The target is a bacterial nitroreductase, and the binder is an antibody Fv made of heavy-chain (HC) and light-chain (LC) variable domains.

Target sequence: MTAIGWNQKTIEEFHAKQGRGVGPWRDNLLLLTAKGVKSGDEITTPLVFRKDGDHYVVVASKGGAPHHPQWLHNLEANPIVEIELAKDGGTETFKAKAKPIMSGPERDRLYEHLSEVWPGFRDYQQRTERTIPVVVLERVPG

Starting design: VH: EVQLVESGGGLVQPGGSLRLSCAASEINFENDLLRWVRQAPGKGLEWVSDILDSEITSYADSVKGRFSISRDNSKNTMYLQMSDLRAEDTAVYYCARVPYMDVYPIPVWGQGTTVTVSS VL: DIQMTQSPASLSASVGDRVTISCQASQDIDYDLNWYQHKPGRAPKLLIFDADYLETGVPSRFSGSGSGTHFTLTISSLQPEDIATYYCLQNYSEPPTFGGGTKVEIK

The two are predicted to dock like this:
Amino acid sequence: MTAIGWNQKTIEEFHAKQGRGVGPWRDNLLLLTAKGVKSGDEITTPLVFRKDGDHYVVVASKGGAPHHPQWLHNLEANPIVEIELAKDGGTETFKAKAKPIMSGPERDRLYEHLSEVWPGFRDYQQRTERTIPVVVLERVPG
Amino acid sequence: EVQLVESGGGLVQPGGSLRLSCAASEINFENDLLRWVRQAPGKGLEWVSDILDSEITSYADSVKGRFSISRDNSKNTMYLQMSDLRAEDTAVYYCARVPYMDVYPIPVWGQGTTVTVSS
Amino acid sequence: DIQMTQSPASLSASVGDRVTISCQASQDIDYDLNWYQHKPGRAPKLLIFDADYLETGVPSRFSGSGSGTHFTLTISSLQPEDIATYYCLQNYSEPPTFGGGTKVEIK
């Protein structure tokens, strides 16, 4: 598992607290693991999420940086990812199919949906000319 | 104006101890990744230690076992407790608030506090 | 540990010159590289976050590029106030590590 330095500390806290009370996101954090397109290594990224029906939604905000985060490119190449999140006093890990939504009314609805959990996402969208994608994560059997 | 202010530097003998403080004005440290960086005379910047809100900490190998980072969010202050100080610890010590994940505060560094370890 | 090799160690250029500073990582660090400007007696200043994100208030003559193992900081038209030492920092993996610095001077 490879993580960026400051993500590494967040992942440690996530596991120590079993996904609850992690940083400013409290219980709204999941770990997404995708295969790196360059390295082939599994790369884990903590992301703010919200449920939308039976699916989980995250955003590729990268703090409003001008390019999309690498984890988006990784899941575009390999859309079956692993998700870990808090469940029942521990955590649950499962596979999900990732579907990026790059623009349009559904992206806008889901982006605002997540911005209710983390208002900073509205600031991030204002910092950049790119439309920040949302990613829908649908649990797959097995 | 957002500022970080370090304090607690000074002259100390080898083997001695100091506690550095980093206090914020006009901002709240809540859930920020906080960092100590130092610069020895004539040298480049060197990372010393990081702390996350959960008390998860990390240290450069050169200071492990001798330095202890901590924070008190109610006082909006970070600390570096330095023990068993050595001549190579002589440096200007900076504190910093750095972005991490989707927490992207205004990045800011303090002006530094000087630690001199000399006989 | 990830080694950050910065070049050149120093340079001199005239006002108005284009200046390019390189940073090489010992392994792939994606875009997780920051550039700092440091003037003696002052706080280090973040110029570029995440390889190419220009921080608010940083003059547009500064730009960053690169990913993976090779990164550059460019000053498109060097100004007298740009005299400083410039550092890259990788934040991809613990421990975070700085490059050795590039001292920029005016001829």

The site takes in the target's N-terminal stretch around Trp6 and Lys9, a loop bearing Pro24 and Trp25, another running from Ser61 to His67, and a patch from Trp118 to Arg127. Binder residues always carry HC or LC, and all others belong to the target. Numbering is sequential along each chain. Every structure and outcome here is a computed prediction, plausible but untested by experiment.

Problem: In the starting design, HC Asp50 in CDR-H2 forms a salt bridge with Lys9, while LC Asp28 in CDR-L1 grazes Lys38. Is a variant with HC Asp50Ser and LC Asp28Glu predicted to bind more strongly?

Solution: No, it appears to bind more weakly. LC Glu28 makes a salt bridge with Lys38 and HC Ser50 rests on Trp6, but the pose shifts and Lys9 loses its bridges to both HC Asp50 and LC Glu94. The new ion pair may not repay that disturbance.

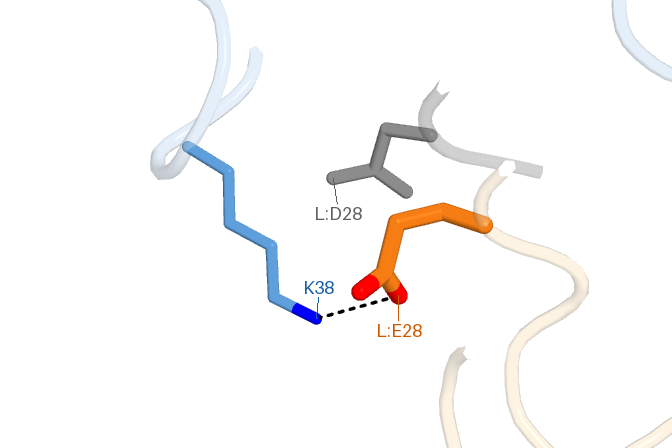
LC Asp28Glu beside Lys38, with the old side chain gray, the new one orange and the target blue. The close-ups each come from a single predicted structure, whose polar contacts are dashed; a bond that most other predictions lack is treated as absent in the text.

Problem: HC Asp50 and its CDR-H2 neighbor HC Leu52 both lie against Lys9. Would HC Asp50Glu with HC Leu52Tyr be expected to raise or lower binding?

Solution: Lower it, most likely by a lot. The model finds no reliable pose, so there are no contacts to interpret. Enlarging two nearby side chains may crowd the interface.

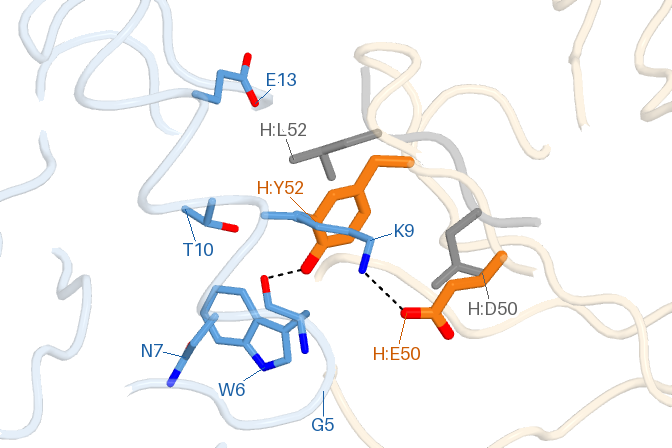
HC Leu52Tyr and HC Asp50Glu near Trp6, Lys9 and Glu13.

Problem: HC Glu30 in CDR-H1 makes no lasting contact. HC Asp102 in CDR-H3 hydrogen-bonds to Ser61, bonds through its backbone to Trp118 and Tyr124, and packs against Phe121 and Tyr124. Is HC Glu30Trp with HC Asp102His an upgrade?

Solution: No, a predicted downgrade. HC Trp30 finds no partner. HC His102 keeps Tyr124 and reaches Pro46 and Leu47, but gives up Ser61, Trp118 and Phe121. The compact carboxylate probably suits this spot better, though the pair cannot be separated.

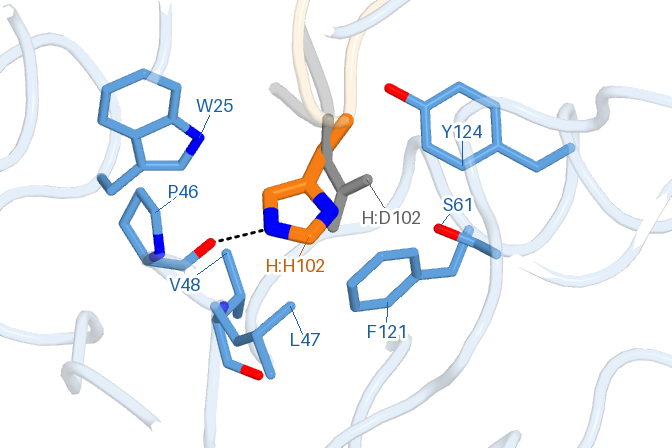
HC Asp102His among Pro46, Leu47, Ser61, Phe121 and Tyr124.

Problem: HC Val103 in CDR-H3 touches Trp118, and LC Glu94 in CDR-L3 forms a salt bridge with Lys9. Do HC Val103Leu and LC Glu94Leu improve complementarity?

Solution: Yes, predicted binding improves, and this becomes the best design so far. HC Leu103 spans Pro24, Trp25 and Trp118 and adds a backbone hydrogen bond to Tyr124. LC Leu94 covers Gly5, Trp6 and Lys9, while HC Asp50 now hydrogen-bonds to Trp6. Broader nonpolar packing plausibly outweighs the lost salt bridge, although neither leucine can be credited alone.

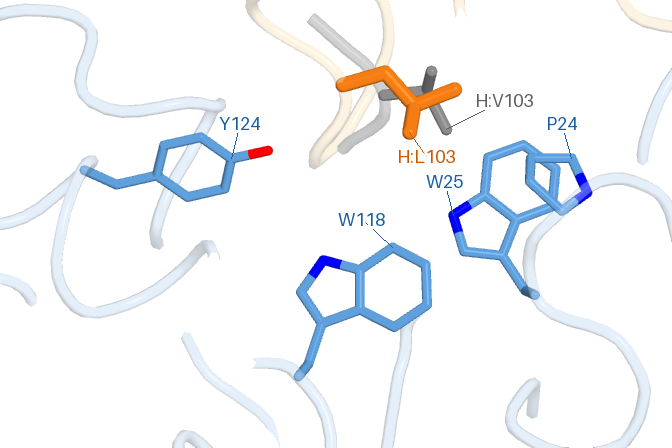
HC Val103Leu with Pro24, Trp25, Trp118 and Tyr124.

Problem: With both leucines carried forward, HC Tyr104 in CDR-H3 lies against Gly63 and Arg127, with a backbone hydrogen bond to the latter. LC Ser93 in CDR-L3 only brushes Gly5. Do HC Tyr104Gln and LC Ser93Ala cost us anything?

Solution: Yes, the model predicts a loss of binding. LC Ala93 still brushes Gly5, but HC Gln104 merely skims Tyr124. The missing ring, a broad surface for an arginine to lie against, is the likelier cause.

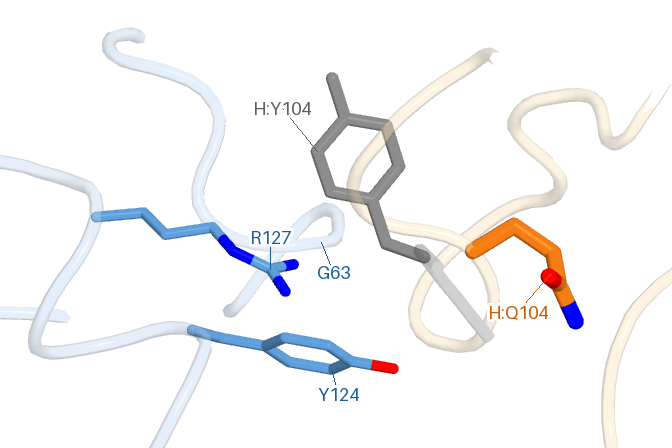
HC Tyr104Gln near Gly63, Tyr124 and Arg127.

Problem: HC Ile56 in CDR-H2 sits against Trp6 and Glu13. Does HC Ile56Leu compromise binding relative to the best design so far?

Solution: Yes, it is predicted to. Leucine touches the same residues, but CDR-H3 loses contacts with Asn7, Pro24 and Pro46. The altered branching may nudge the fit, though the local contacts do not explain the result.

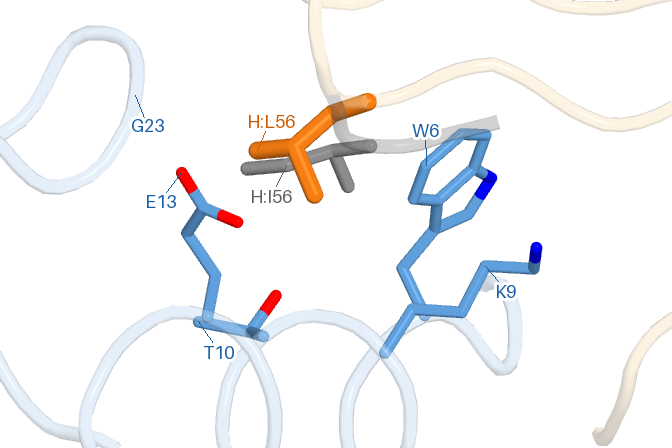
HC Ile56Leu beside Trp6, Lys9 and Glu13.

Problem: HC Ser58 in CDR-H2 rests on Trp6. Is the HC Ser58Ala variant predicted to bind more strongly?

Solution: Yes, it appears to, and it becomes the best design so far. Alanine keeps the same contact with Trp6. A methyl group probably suits the indole ring better than a hydroxyl, which is costly to strip of water.

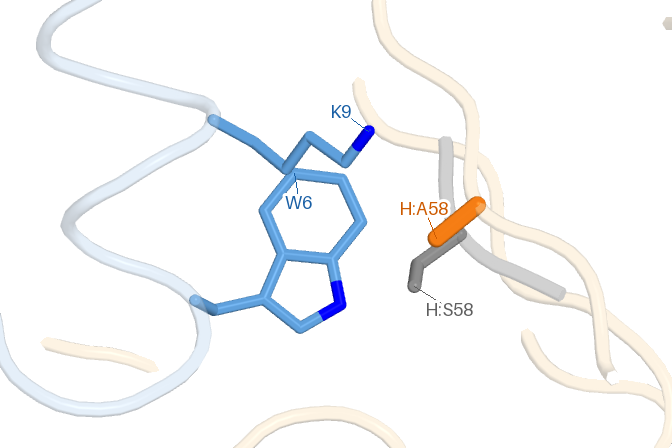
HC Ser58Ala next to Trp6 and Lys9.

Problem: With HC Ala58 retained, HC Ile56 touches Trp6, Lys9 and Glu13. Would HC Ile56Arg be expected to raise or lower binding?

Solution: Lower it, most likely. Arginine forms a salt bridge with Glu13 but no longer packs against Lys9. HC Asp53 also leaves Gly23 and sits near the like-charged Glu13. A long, flexible side chain seems a poorer fit here, even with a charged partner.

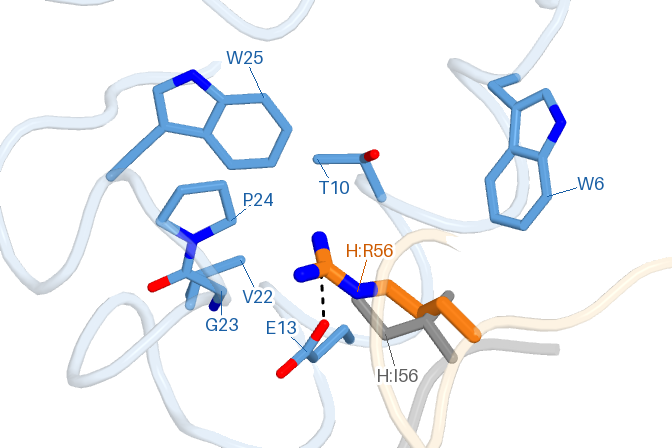
HC Ile56Arg near Trp6, Thr10 and Glu13.

Problem: HC Leu33 in CDR-H1 contacts Trp6, and HC Leu52 now spans Trp6, Pro24 and Trp25. Is HC Leu33Val with HC Leu52Trp an upgrade?

Solution: No, a large predicted downgrade. HC Val33 loses steady contact, HC Trp52 keeps only Trp6, and HC Asp50 and HC Ile56 stop packing against that ring. Shortening one side chain while enlarging another probably distorts the cradle around Trp6.

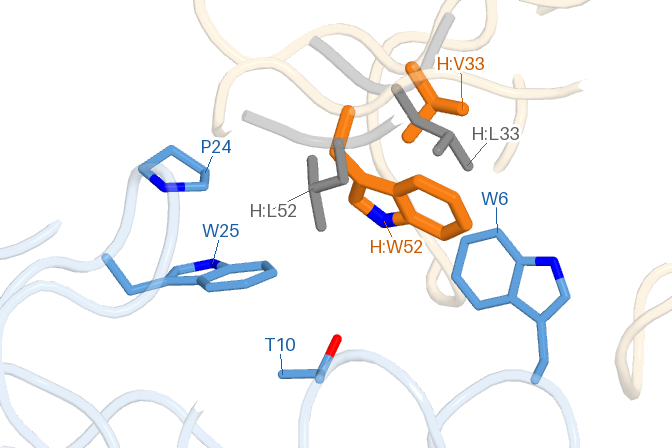
HC Leu52Trp and HC Leu33Val with Trp6, Pro24 and Trp25.

Problem: HC Leu33 lies against Trp6, while HC Glu55 in CDR-H2 pairs with Lys17 and sits close to the like-charged Glu13. Do HC Leu33Tyr and HC Glu55Tyr improve complementarity?

Solution: No, predicted binding worsens sharply. HC Tyr55 packs against Glu13, ending that repulsion but also the Lys17 salt bridge. HC Tyr33 still meets Trp6, but HC Leu52 no longer does. Crowding at Trp6, the lost charge pair or both could be responsible.

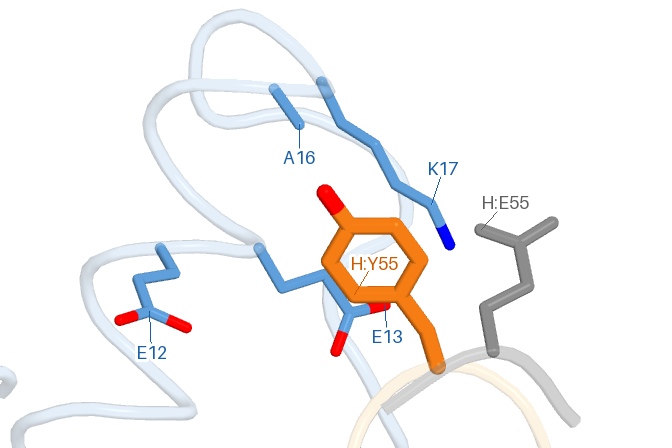
HC Glu55Tyr beside Glu13 and Lys17.

Problem: HC Tyr100 in CDR-H3 packs against Trp6, Asn7 and Trp25, and hydrogen-bonds to Asn7 and Thr10. Does HC Tyr100Phe cost us anything?

Solution: Yes, binding is expected to fall. Phenylalanine stays against both tryptophans but loses Asn7 and Thr10. Since only the hydroxyl is removed, its hydrogen bonds are the likely difference.

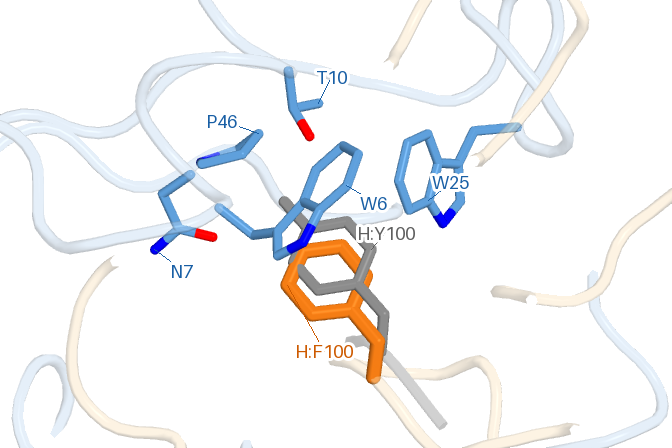
HC Tyr100Phe among Trp6, Asn7, Thr10 and Trp25.

Problem: The same tyrosine offers a ring to the tryptophans and a hydroxyl to Asn7 and Thr10. Does HC Tyr100Ser compromise binding?

Solution: Yes, according to the prediction. Serine holds no steady contact, and HC Met101 and HC Asp102 lose packing against Trp25, Trp118 and Phe121. A hydroxyl apparently helps only when the ring carries it within reach of its partners.

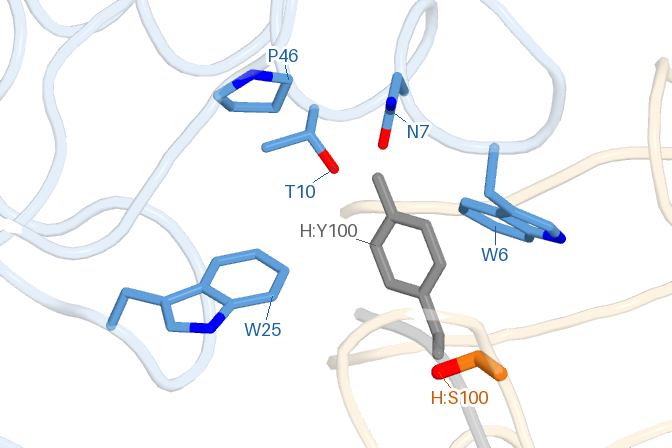
HC Tyr100Ser with Trp6, Asn7, Thr10 and Trp25.

Problem: HC Leu103 spans Pro24, Trp25 and Trp118, and LC Tyr53 in CDR-L2 rests on Pro66. Is a variant with HC Leu103Trp and LC Tyr53Leu predicted to bind more strongly?

Solution: No, it appears to bind much more weakly. HC Trp103 only grazes Trp25, Trp118 and Tyr124, LC Leu53 loses Pro66, and HC Tyr100 lets go of Asn7. Tryptophan may be too bulky to seat here, and losing the ring against proline may add to the damage.

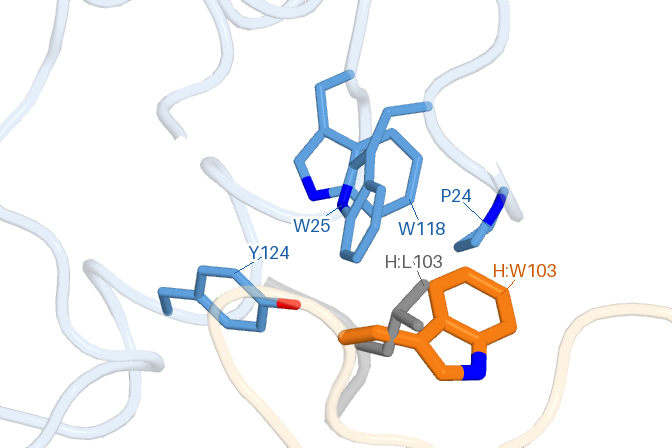
HC Leu103Trp near Pro24, Trp25, Trp118 and Tyr124.

Problem: HC Ile56 touches Trp6, Lys9 and Glu13 in the design that carries HC Ala58. In this setting, would HC Ile56Leu be expected to raise or lower binding?

Solution: Neither; it would likely leave binding about unchanged, so isoleucine stays. Leucine keeps all three partners, and this time the CDR-H3 contacts survive. Its effect may depend on the neighboring residue, but it offers no predicted gain in either setting.

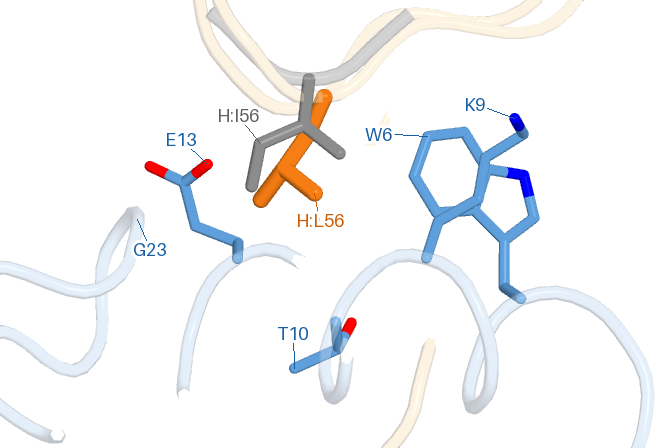
HC Ile56Leu with Trp6, Lys9 and Glu13.

Problem: HC Asn31 in CDR-H1 touches Pro24, and LC Leu94 covers Gly5, Trp6 and Lys9. Is HC Asn31Arg with LC Leu94Gly an upgrade?

Solution: No, the model sees a steep downgrade. HC Arg31 still meets Pro24, but LC Gly94 hardly reaches Gly5, and CDR-H3 loses contacts with Asn7 and Trp25. Uncovering Trp6 and loosening the loop with glycine is a plausible cause, although the arginine may contribute.

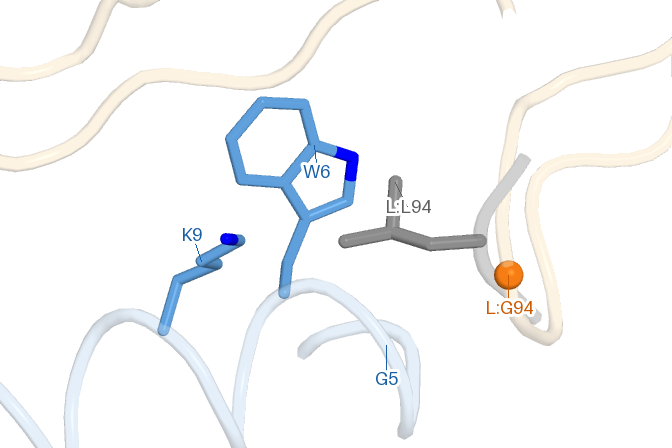
LC Leu94Gly beside Gly5, Trp6 and Lys9.

Problem: HC Ile56 remains against Trp6, Lys9 and Glu13. Does HC Ile56Trp improve complementarity?

Solution: No, predicted binding is far worse. Tryptophan adds contact with Thr10 and a hydrogen bond to Glu13, but HC Leu52 loses Trp6, HC Asp53 loses Gly23, and HC Glu55 loses Lys17. The large ring seems to gain its contacts by displacing the rest of CDR-H2.

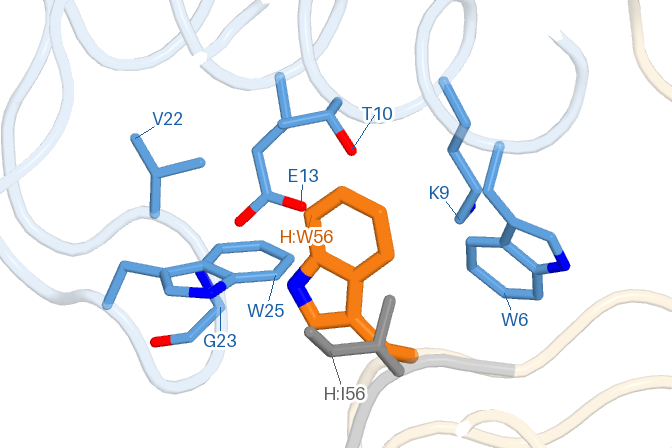
HC Ile56Trp near Trp6, Lys9, Thr10 and Glu13, with the old binder laid onto the new pose.

Problem: HC Leu52 packs against Trp6, Pro24 and Trp25, and LC Tyr31 in CDR-L1 against His67. Do HC Leu52Ile and LC Tyr31Leu cost us anything?

Solution: Yes, some predicted binding is lost. Both new residues keep the old partners, while HC Tyr100 stops packing against Asn7 and LC Asp50 against Ala65. These small changes give no clear explanation, though leucine may match a histidine ring less well than tyrosine does.

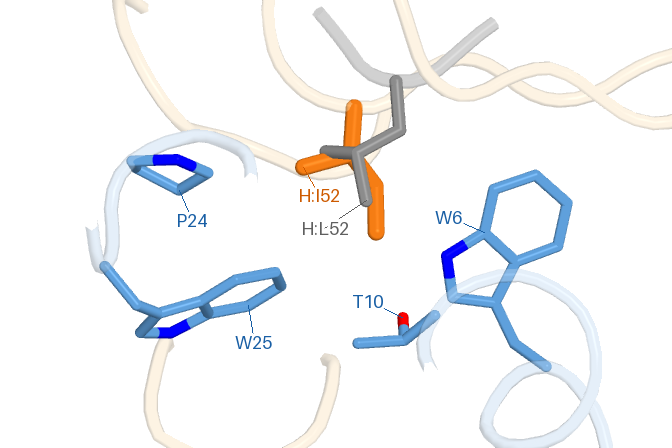
HC Leu52Ile with Trp6, Pro24 and Trp25.

The best design overall carries HC Ser58Ala, HC Val103Leu and LC Glu94Leu. It is predicted to bind far better than the starting design, with moderate confidence in the modelled interface.

Final design: VH: EVQLVESGGGLVQPGGSLRLSCAASEINFENDLLRWVRQAPGKGLEWVSDILDSEITAYADSVKGRFSISRDNSKNTMYLQMSDLRAEDTAVYYCARVPYMDLYPIPVWGQGTTVTVSS VL: DIQMTQSPASLSASVGDRVTISCQASQDIDYDLNWYQHKPGRAPKLLIFDADYLETGVPSRFSGSGSGTHFTLTISSLQPEDIATYYCLQNYSLPPTFGGGTKVEIK

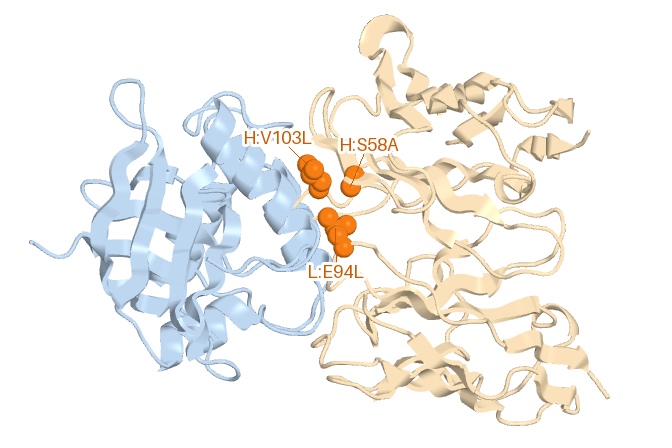
The whole final complex, with the target pale blue, the binder pale orange and the side chains that differ from the start as orange spheres.

The predictions favor surrounding Trp6 with small or medium aliphatic side chains: HC Leu33, HC Leu52, HC Ile56, HC Ala58 and LC Leu94. In CDR-H3 they favor HC Tyr100, whose ring meets Trp6 and Trp25 while its hydroxyl reaches Asn7 and Thr10. Further along, they favor a compact HC Asp102 by Ser61, HC Leu103 between Trp25 and Trp118, and an aromatic HC Tyr104 against Arg127. The best design also keeps HC Asp50 bonded to Trp6, HC Glu55 paired with Lys17, and LC Tyr53 and LC Tyr31 against Pro66 and His67. Apart from HC Ile56, HC Ala58 and HC Tyr100, these preferences rest on paired substitutions and are less certain.

The predictions argue against large aromatics at HC positions 33, 52, 56 and 103, against stripping back HC Tyr100 or LC Leu94, and against adding a salt bridge at the expense of nearby packing.